The surface covered by this nanobody lay mostly across helices of a DUF3077 domain-containing protein from Sphingomonas. It combined small alanines and serines with leucines and a tryptophan, and was bordered by a charged loop near the target's N-terminus.

Target sequence: MTNTRDRLSDADQAVTAVANCIASVALGFAEAGQIEAANKMMNLFEQLNNQLLPPGHYRNWLQSAVDAHRIGLKTSGLDDRQS

Starting nanobody: QVQLVESGGGLVQAGGSLRLSCAVSGRTGFINAAGWFRQAPGKEREFVAGINWSGGPTYVADSAKGRFTISRDNAKNSVYLQMDSLKPEDTALYYCAASLLGIEALFRLEYFYLYWGQGTQVTVSS

Modelled complex:
């Protein structure tokens, strides 16, 4: 019954879009073999997220993109354990 | 990149069952959520069910609760929607979707998901 599309605030939608964008960009670097660059970018993003947003839903949502990146590398065998 | 392909749709009598499958390929290790949405003719696409990719709790829309179950098969990189006690109002094009994010509060939202299949038709006759 309830249509979930277009029922969130503009801010909610914008933050969700940012989280998706940063996760996708990091994945793109990882797919191109640029793991160190992807990690440096996500470390900076995490630092800025903590600096620019107060504790709350939006900081947590943006942190999830960082978490997803790190988990994805480990699950895909692209972490620092490669010989 | 990630690609999704649905299968298992078809024509079924009211009260019957169907199992939809969604094959997920590509960088599946970066997927953290999957979901099913549906769109009936002339209506907006709506959430049906969602699941955390690593095995967490599942989420099912109120209209489908108790009748539909979402599940995941790690070995096959597949997501399933078991649909029981089907009703004519369940007739729709069913889409599989996937997200790089694991934000459970957002599983119900269409724009949370970046990757979408082409859809599989389910038709429930009375």
């Amino acid at each position: 019954m309830t249509n979930t599309r277009d029922r969130l605030s503009d801010a909610d939608q914008a933050v969700t879009a940012v989280a998706n964008c940063i996760a996708s960009v990091a994945l793109g670097f990882a797919e191109a073999g640029q793991i160190e660059a992807a990690n440096k970018m996500m470390n900076l993003f995490e630092q800025l997220n903590n600096q620019l947003l107060p504790p709350g839903h939006y900081r947590n949502w943006l942190q999830s993109a960082v978490d997803a990146h790190r988990i994805g590398l480990k699950t895909s065998g692209l972490d620092d354990r490669q010989s | 990149q990630v690609q999704l392909v649905e299968s298992g749709g078809g024509l079924v009598q009211a009260g019957g069952s169907l199992r939809l499958s969604c094959a997920v390929s590509g960088r599946t290790g970066f997927i953290n959520a999957a979901g099913w949405f549906r769109q009936a003719p002339g209506k907006e696409r709506e959430f049906v069910a969602g699941i955390n990719w690593s095995g967490g709790p599942t989420y099912v829309a109120d209209s489908a609760k108790g009748r539909f179950t979402i599940s995941r098969d790690n070995a096959k990189n597949s997501v399933y929607l078991q649909m029981d006690s089907l009703k004519p109002e369940d007739t729709a094009l069913y889409y599989c979707a996937a997200s790089l994010l694991g934000i459970e509060a957002l599983f119900r939202l269409e724009y949370f998901y970046l990757y979408w299949g082409q859809g599989t038709q389910v038709t429930v006759s009375s």

Every structure and every effect on binding described here came from computation, not from experiment. Residues are numbered sequentially along each chain, without an antibody numbering scheme.

At the start, CDR3 supplied most of the interface, laying L100, L101, I103, L106 and L114 on the helices and L109 and Y111 on target L8 in the loop. In CDR1, R27 rested on target L27 and E31, and F30 on target L27, G72 and L73. From the framework, E44 formed a salt bridge with target R5, and Q1 a backbone hydrogen bond with target E31.

The first variant, L109→Y in CDR3, came out ahead of the starting design in the prediction. Leucine had reached only target L8, whereas tyrosine also lay against D6 and R7. A broad ring with a polar tip probably suited this partly charged loop, and the variant became the running best.

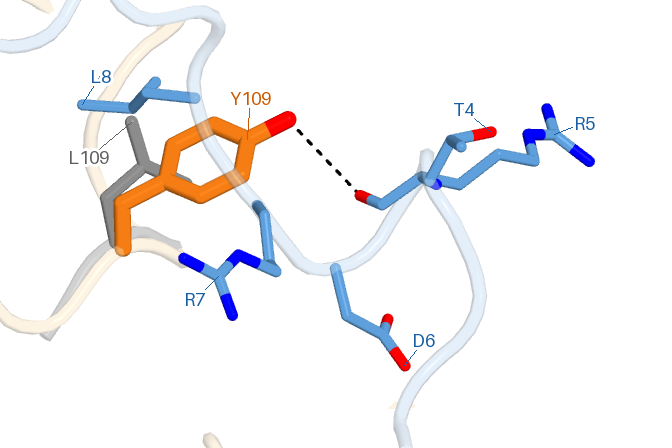
Binder L109→Y beside target residues T4 to L8, with the old side chain in gray, the new one in orange and the target's residues in blue. In every panel, a dashed line is a polar contact in that particular model; the text follows the consensus of the predictions, so the two can differ.

G29→D in CDR1 left predicted binding about the same and was not kept. Glycine had only grazed the target, while aspartate settled against target T75 and S76, and hydrogen bonds appeared elsewhere. The added contacts brought no evident benefit.

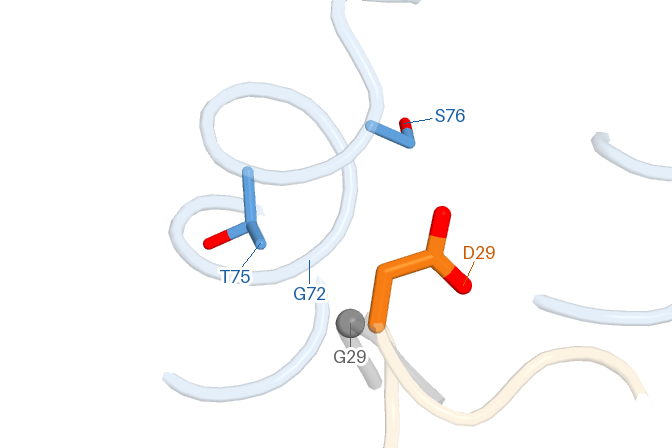
Binder G29→D with target G72, T75 and S76.

The CDR3 pair L101→R and Y109→F was inferior to the running best by the score. Arginine kept leucine's contacts with target A19 and A65 and formed hydrogen bonds to N20 and S64, while phenylalanine covered the same loop residues as tyrosine. Placing a charge between alanines may have cost more than the bonds returned, although the missing tyrosine hydroxyl could also have mattered.

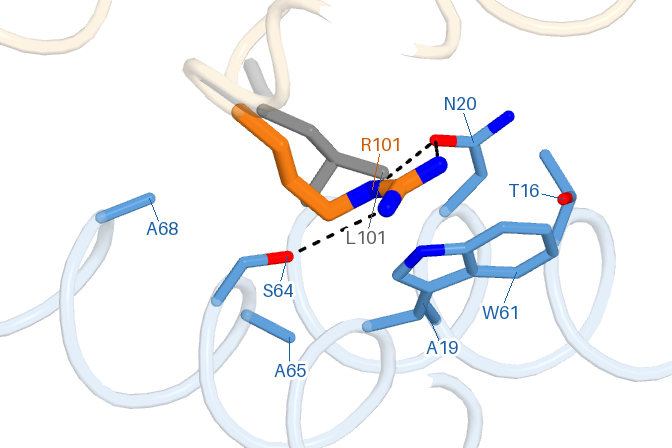
Binder L101→R among target residues including A19, N20, S64 and A65.

Combining Y109→L with Y111→D was predicted to diminish binding. The return to leucine surrendered the contacts with target D6 and R7. Binder Y111, which in the running best lay on target Q13 and made a backbone hydrogen bond to N20, gave way to an aspartate that scarcely reached either. Undoing the earlier gain probably contributed, so the aspartate's share remained uncertain.

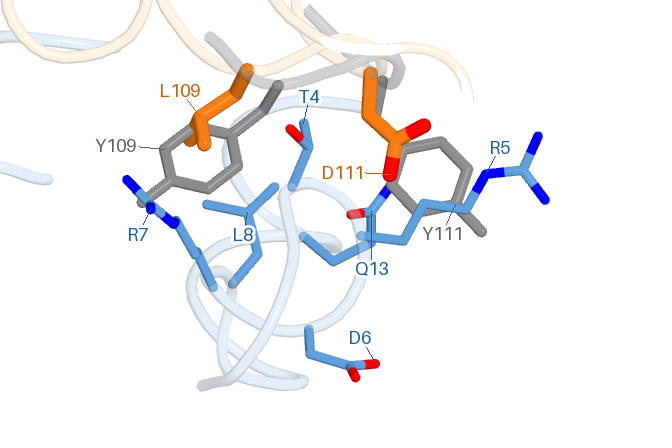
Binder Y109→L and Y111→D with target residues T4 to L8 and Q13.

A variant carrying L101→M and L106→I in CDR3 came out behind in the prediction. Methionine met target A19, N20 and A65 just as leucine had, and isoleucine kept target T16 and W61 while adding L8. These contacts did not explain the decline.

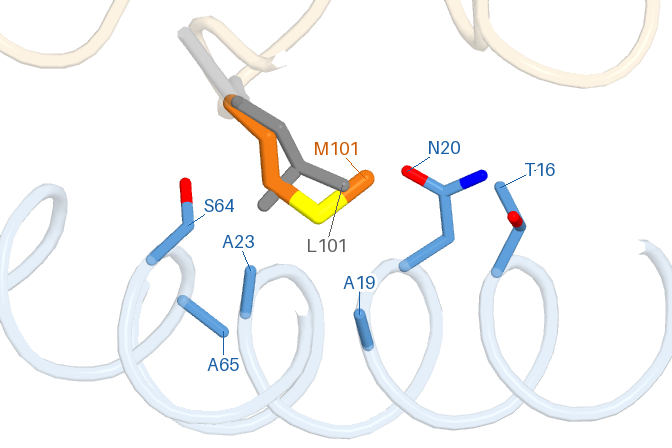
Binder L101→M near target residues including A19, N20 and A65.

In CDR1, R27→M together with F30→I proved far inferior by the score. Phenylalanine had spanned target L27, H69, G72 and L73, but isoleucine held only L27. Methionine stayed on target E31, yet both it and binder L100 lost touch with target L27. The pattern suggested that a ring was needed to bridge these helices, though the substitutions were not tested apart.

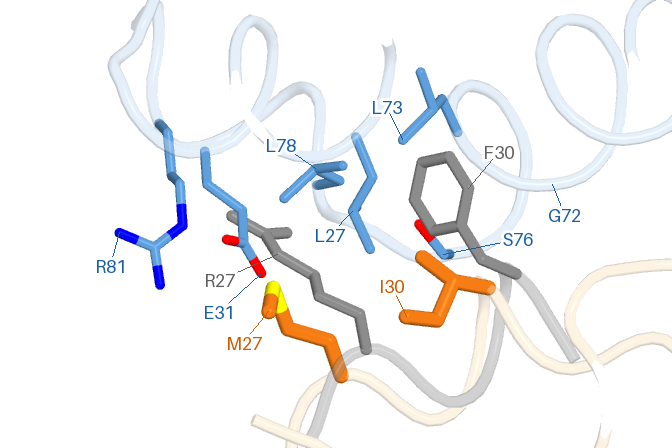
Binder R27→M and F30→I with target residues including L27, E31, G72 and L73.

The CDR3 substitution F112→Q made no appreciable difference to the prediction and was set aside. Both side chains merely brushed target T16 and N20, although binder L106 picked up a contact with target L8. Position 112 seemed too loosely engaged for this change in polarity to matter.

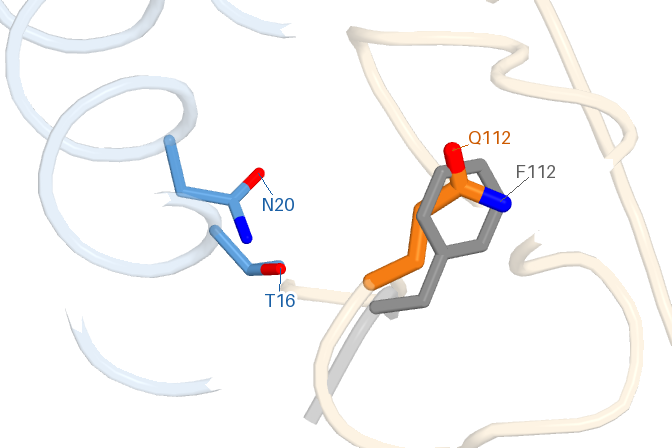
Binder F112→Q beside target T16 and N20.

L114→H, farther along CDR3, was predicted to diminish binding sharply. Leucine had rested against target N20, while histidine lost that contact and only skimmed S24. The flat, polar ring apparently could not reproduce the aliphatic fit. Even a polar target residue can serve as a packing surface for a nonpolar partner.

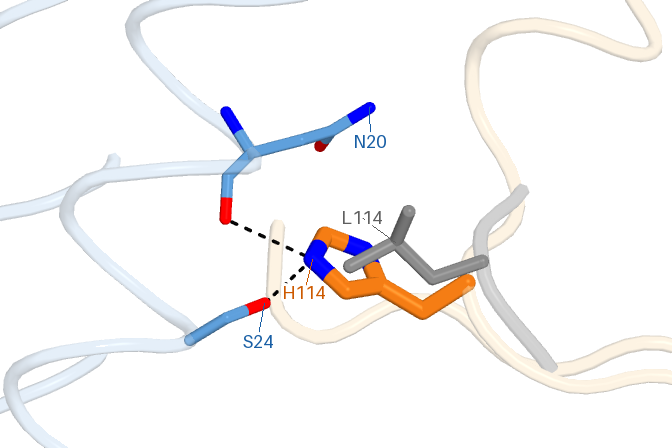
Binder L114→H with target N20 and S24.

With I103→T and Y111→E in CDR3, the design came out ahead in the prediction and became the running best. Threonine preserved isoleucine's contact with target W61 and replaced simple packing on S64 with a hydrogen bond. Glutamate retained the Q13 contact and the backbone bond to N20, and it added packing on target L8 and a salt bridge to R5. Elsewhere, binder E44 formed a salt bridge with target R7, and binder R27 formed one with target E31 while leaving target L27. Better matching of polar groups plausibly accounted for the gain, but neither substitution could be credited alone. Glutamate's extra methylene may have given it a reach that the earlier aspartate lacked.

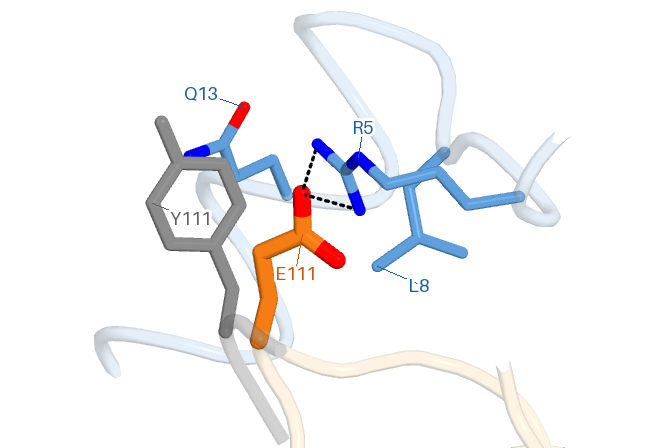
Binder Y111→E with target R5, L8 and Q13.

L101→F paired with T103→S was inferior to this new running best by the score. Phenylalanine added target T16, W61 and S64 to leucine's contacts, and serine hydrogen-bonded to W61 where threonine had bonded to S64. Despite further gains elsewhere, binder L100 lost target L27 and binder E111 lost target L8. The larger ring may have shifted CDR3, widening its own footprint at its neighbours' expense.

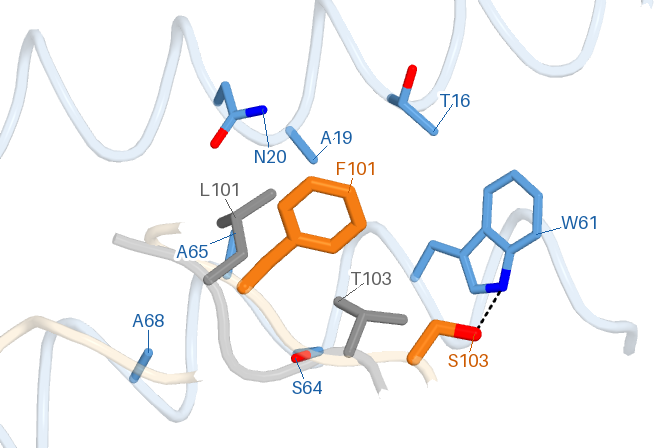
Binder L101→F and T103→S among target residues including T16, N20, W61 and S64.

G29→D, tried again on the updated design, came out about level in the prediction. As before, aspartate lay against target T75 and S76, which glycine had hardly touched. The cost of stripping water from a carboxylate may have offset that packing, and glycine was retained.

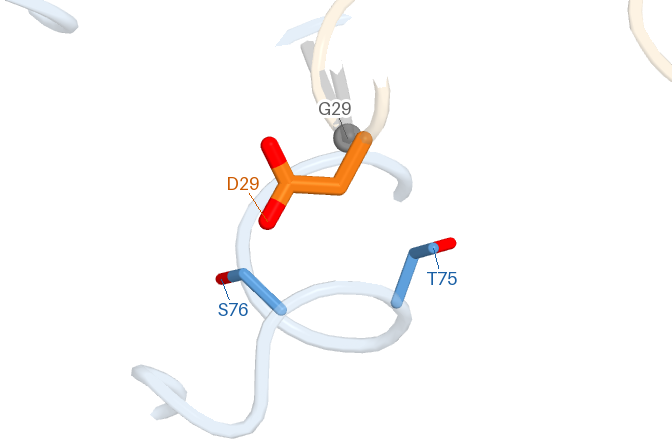
Binder G29→D beside target T75 and S76.

The CDR1 substitutions R27→L and F30→W were predicted to boost binding, and both entered the running best. Tryptophan kept phenylalanine's contacts with target L27, G72 and L73, extended to A30 and H69, and hydrogen-bonded to S76. Leucine gave up arginine's salt bridge but lay against both target E31 and target L27, while binder N32 drew away from target A68. Set beside the earlier methionine and isoleucine pair, this suggested that the patch rewarded a broad aromatic surface, with the indole NH offering an extra polar link. The leucine's own contribution was not isolated.

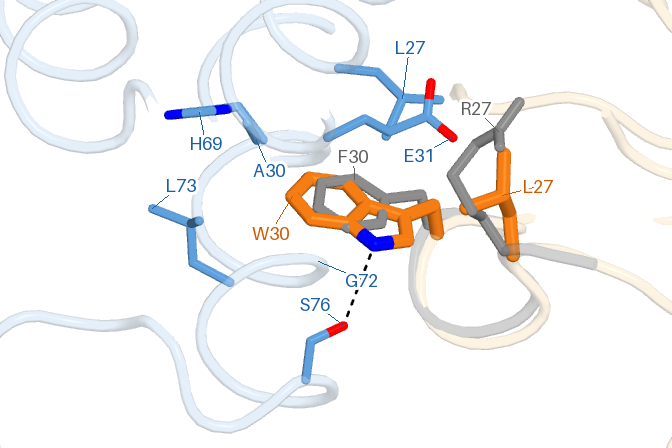
Binder R27→L and F30→W with target L27, A30, E31, H69, G72, L73 and S76.

Introducing L106→E and L114→I put the design far behind in the prediction. Glutamate hydrogen-bonded to target W61 but lost leucine's contact with T16, and binder T103 lost its hold on both target W61 and S64. Isoleucine still met target N20, so the disruption appeared to centre on the new charge in a largely nonpolar contact.

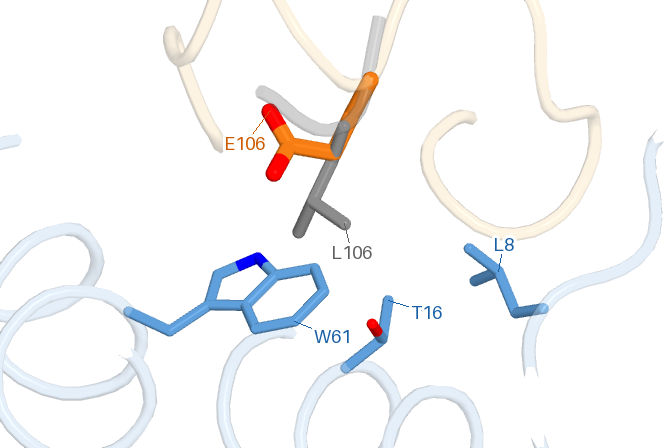
Binder L106→E with target L8, T16 and W61.

N32→V in CDR1, combined with L106→W, was greatly inferior by the score. Valine made firmer contact with target A68 than asparagine had, while tryptophan kept target W61 but exchanged T16 for L8. Binder W30 lost its bond to target S76, and binder E44 and L100 lost packing on target R5 and S24, respectively. Such scattered losses suggested that bulk at position 106 had displaced the binder, though valine could have played a part.

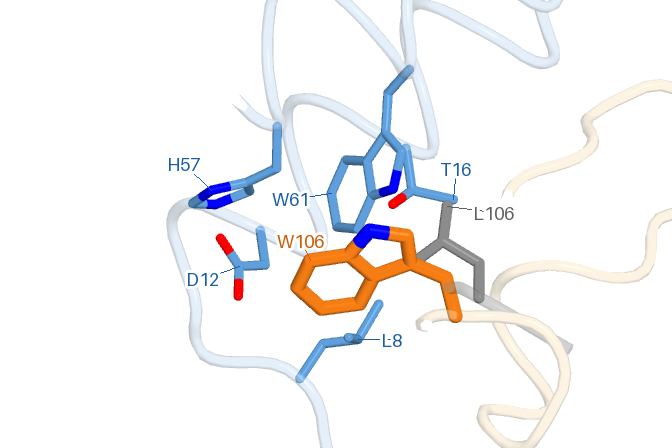
Binder L106→W near target residues including L8, T16 and W61.

On its own, L114→I was about equal to the running best by the score and was not adopted. Isoleucine lay on target N20 as leucine did, preserving the contact that histidine had lost. This pointed to L106→E as the likely main cause of the large decline when the two were combined.

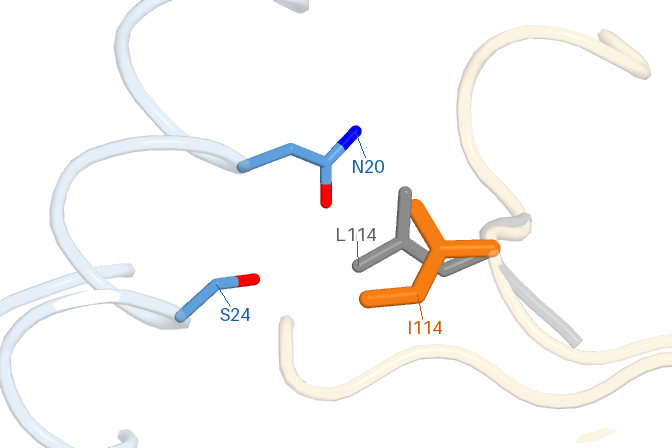
Binder L114→I with target N20 and S24.

R108→T in CDR3 was predicted to diminish binding. Arginine had lain along target D6 and formed a salt bridge with it, whereas threonine made no lasting contact with the target. The short, neutral side chain presumably lacked both the reach and the charge for that pairing.

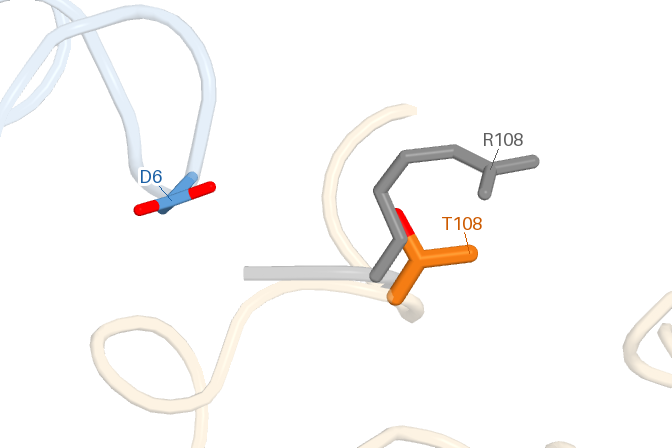
Binder R108→T beside target D6.

The substitution S99→F, near the base of CDR3, came out far behind in the prediction. Serine had only just reached target N20, and with phenylalanine the complex could not be modelled with confidence, leaving no new contacts to interpret. The ring may have crowded the interface or disturbed the loop's shape.

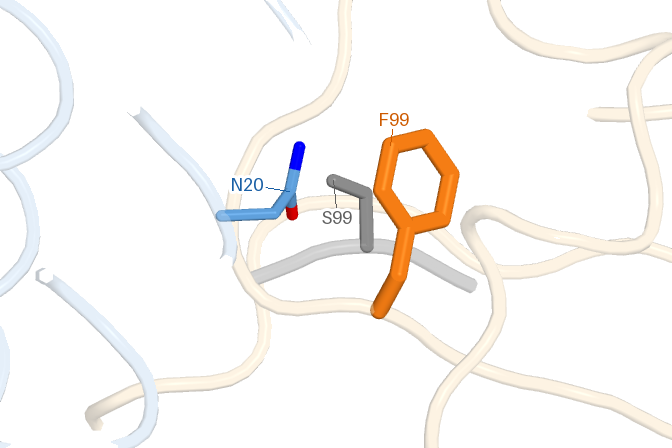
Binder S99→F with target N20.

Making L27→A in CDR1 and L100→S in CDR3 gave a variant that was inferior by the score. Alanine kept target L27 but lost E31, and serine gave up leucine's packing on target A23, S24 and L27. Binder W30 also lost target A30, H69 and its bond to S76. Together, the two leucines had probably both covered the helix and supported the tryptophan.

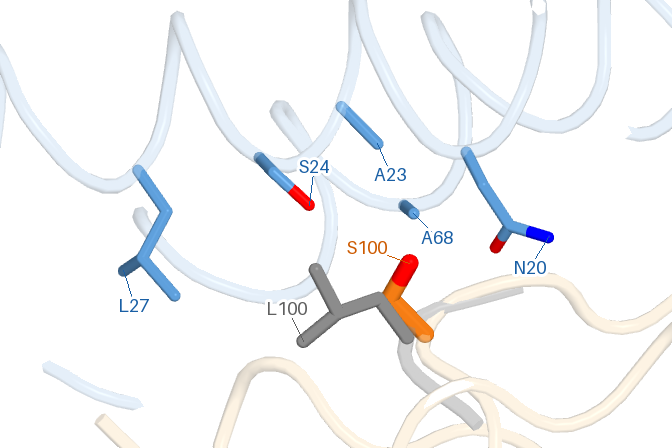
Binder L100→S with target N20, A23, S24, L27 and A68.

The best design overall carried R27→L, F30→W, I103→T, L109→Y and Y111→E. It came out far ahead of the start in the prediction, and its interface was modelled with confidence.

Final nanobody: QVQLVESGGGLVQAGGSLRLSCAVSGLTGWINAAGWFRQAPGKEREFVAGINWSGGPTYVADSAKGRFTISRDNAKNSVYLQMDSLKPEDTALYYCAASLLGTEALFRYEEFYLYWGQGTQVTVSS

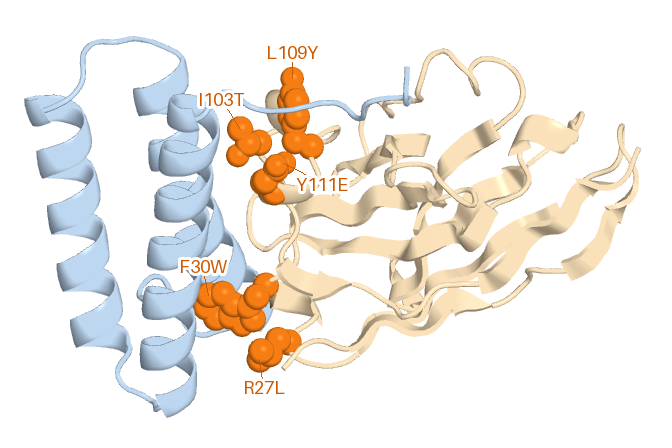
The whole final complex, with the target in pale blue, the binder in pale orange and the side chains that differ from the start as orange spheres.

Against this target, the predictions favored nonpolar side chains of fitting size on the helices and complementary charges along the N-terminal loop. On the helices, that meant a large aromatic at binder position 30, leucines at 27, 100, 101 and 106, leucine or isoleucine at 114, and a threonine at 103 able to touch target W61 while bonding to S64. At the loop, it meant tyrosine at binder position 109, arginine at 108 facing target D6, and glutamates at 111 and 44 facing target R5 and R7. Binder positions 29 and 112 were indifferent to the substitutions tried.

The predictions disfavored a bulky ring at binder position 99, histidine at 114 and loss of the arginine at 108. Less certainly, because the evidence came from paired substitutions, they also disfavored charge or extra bulk at 101 and 106, even conservative swaps there, and smaller side chains at 30 and 100. Added contacts alone did not ensure better predicted binding, especially where neighbouring residues lost theirs.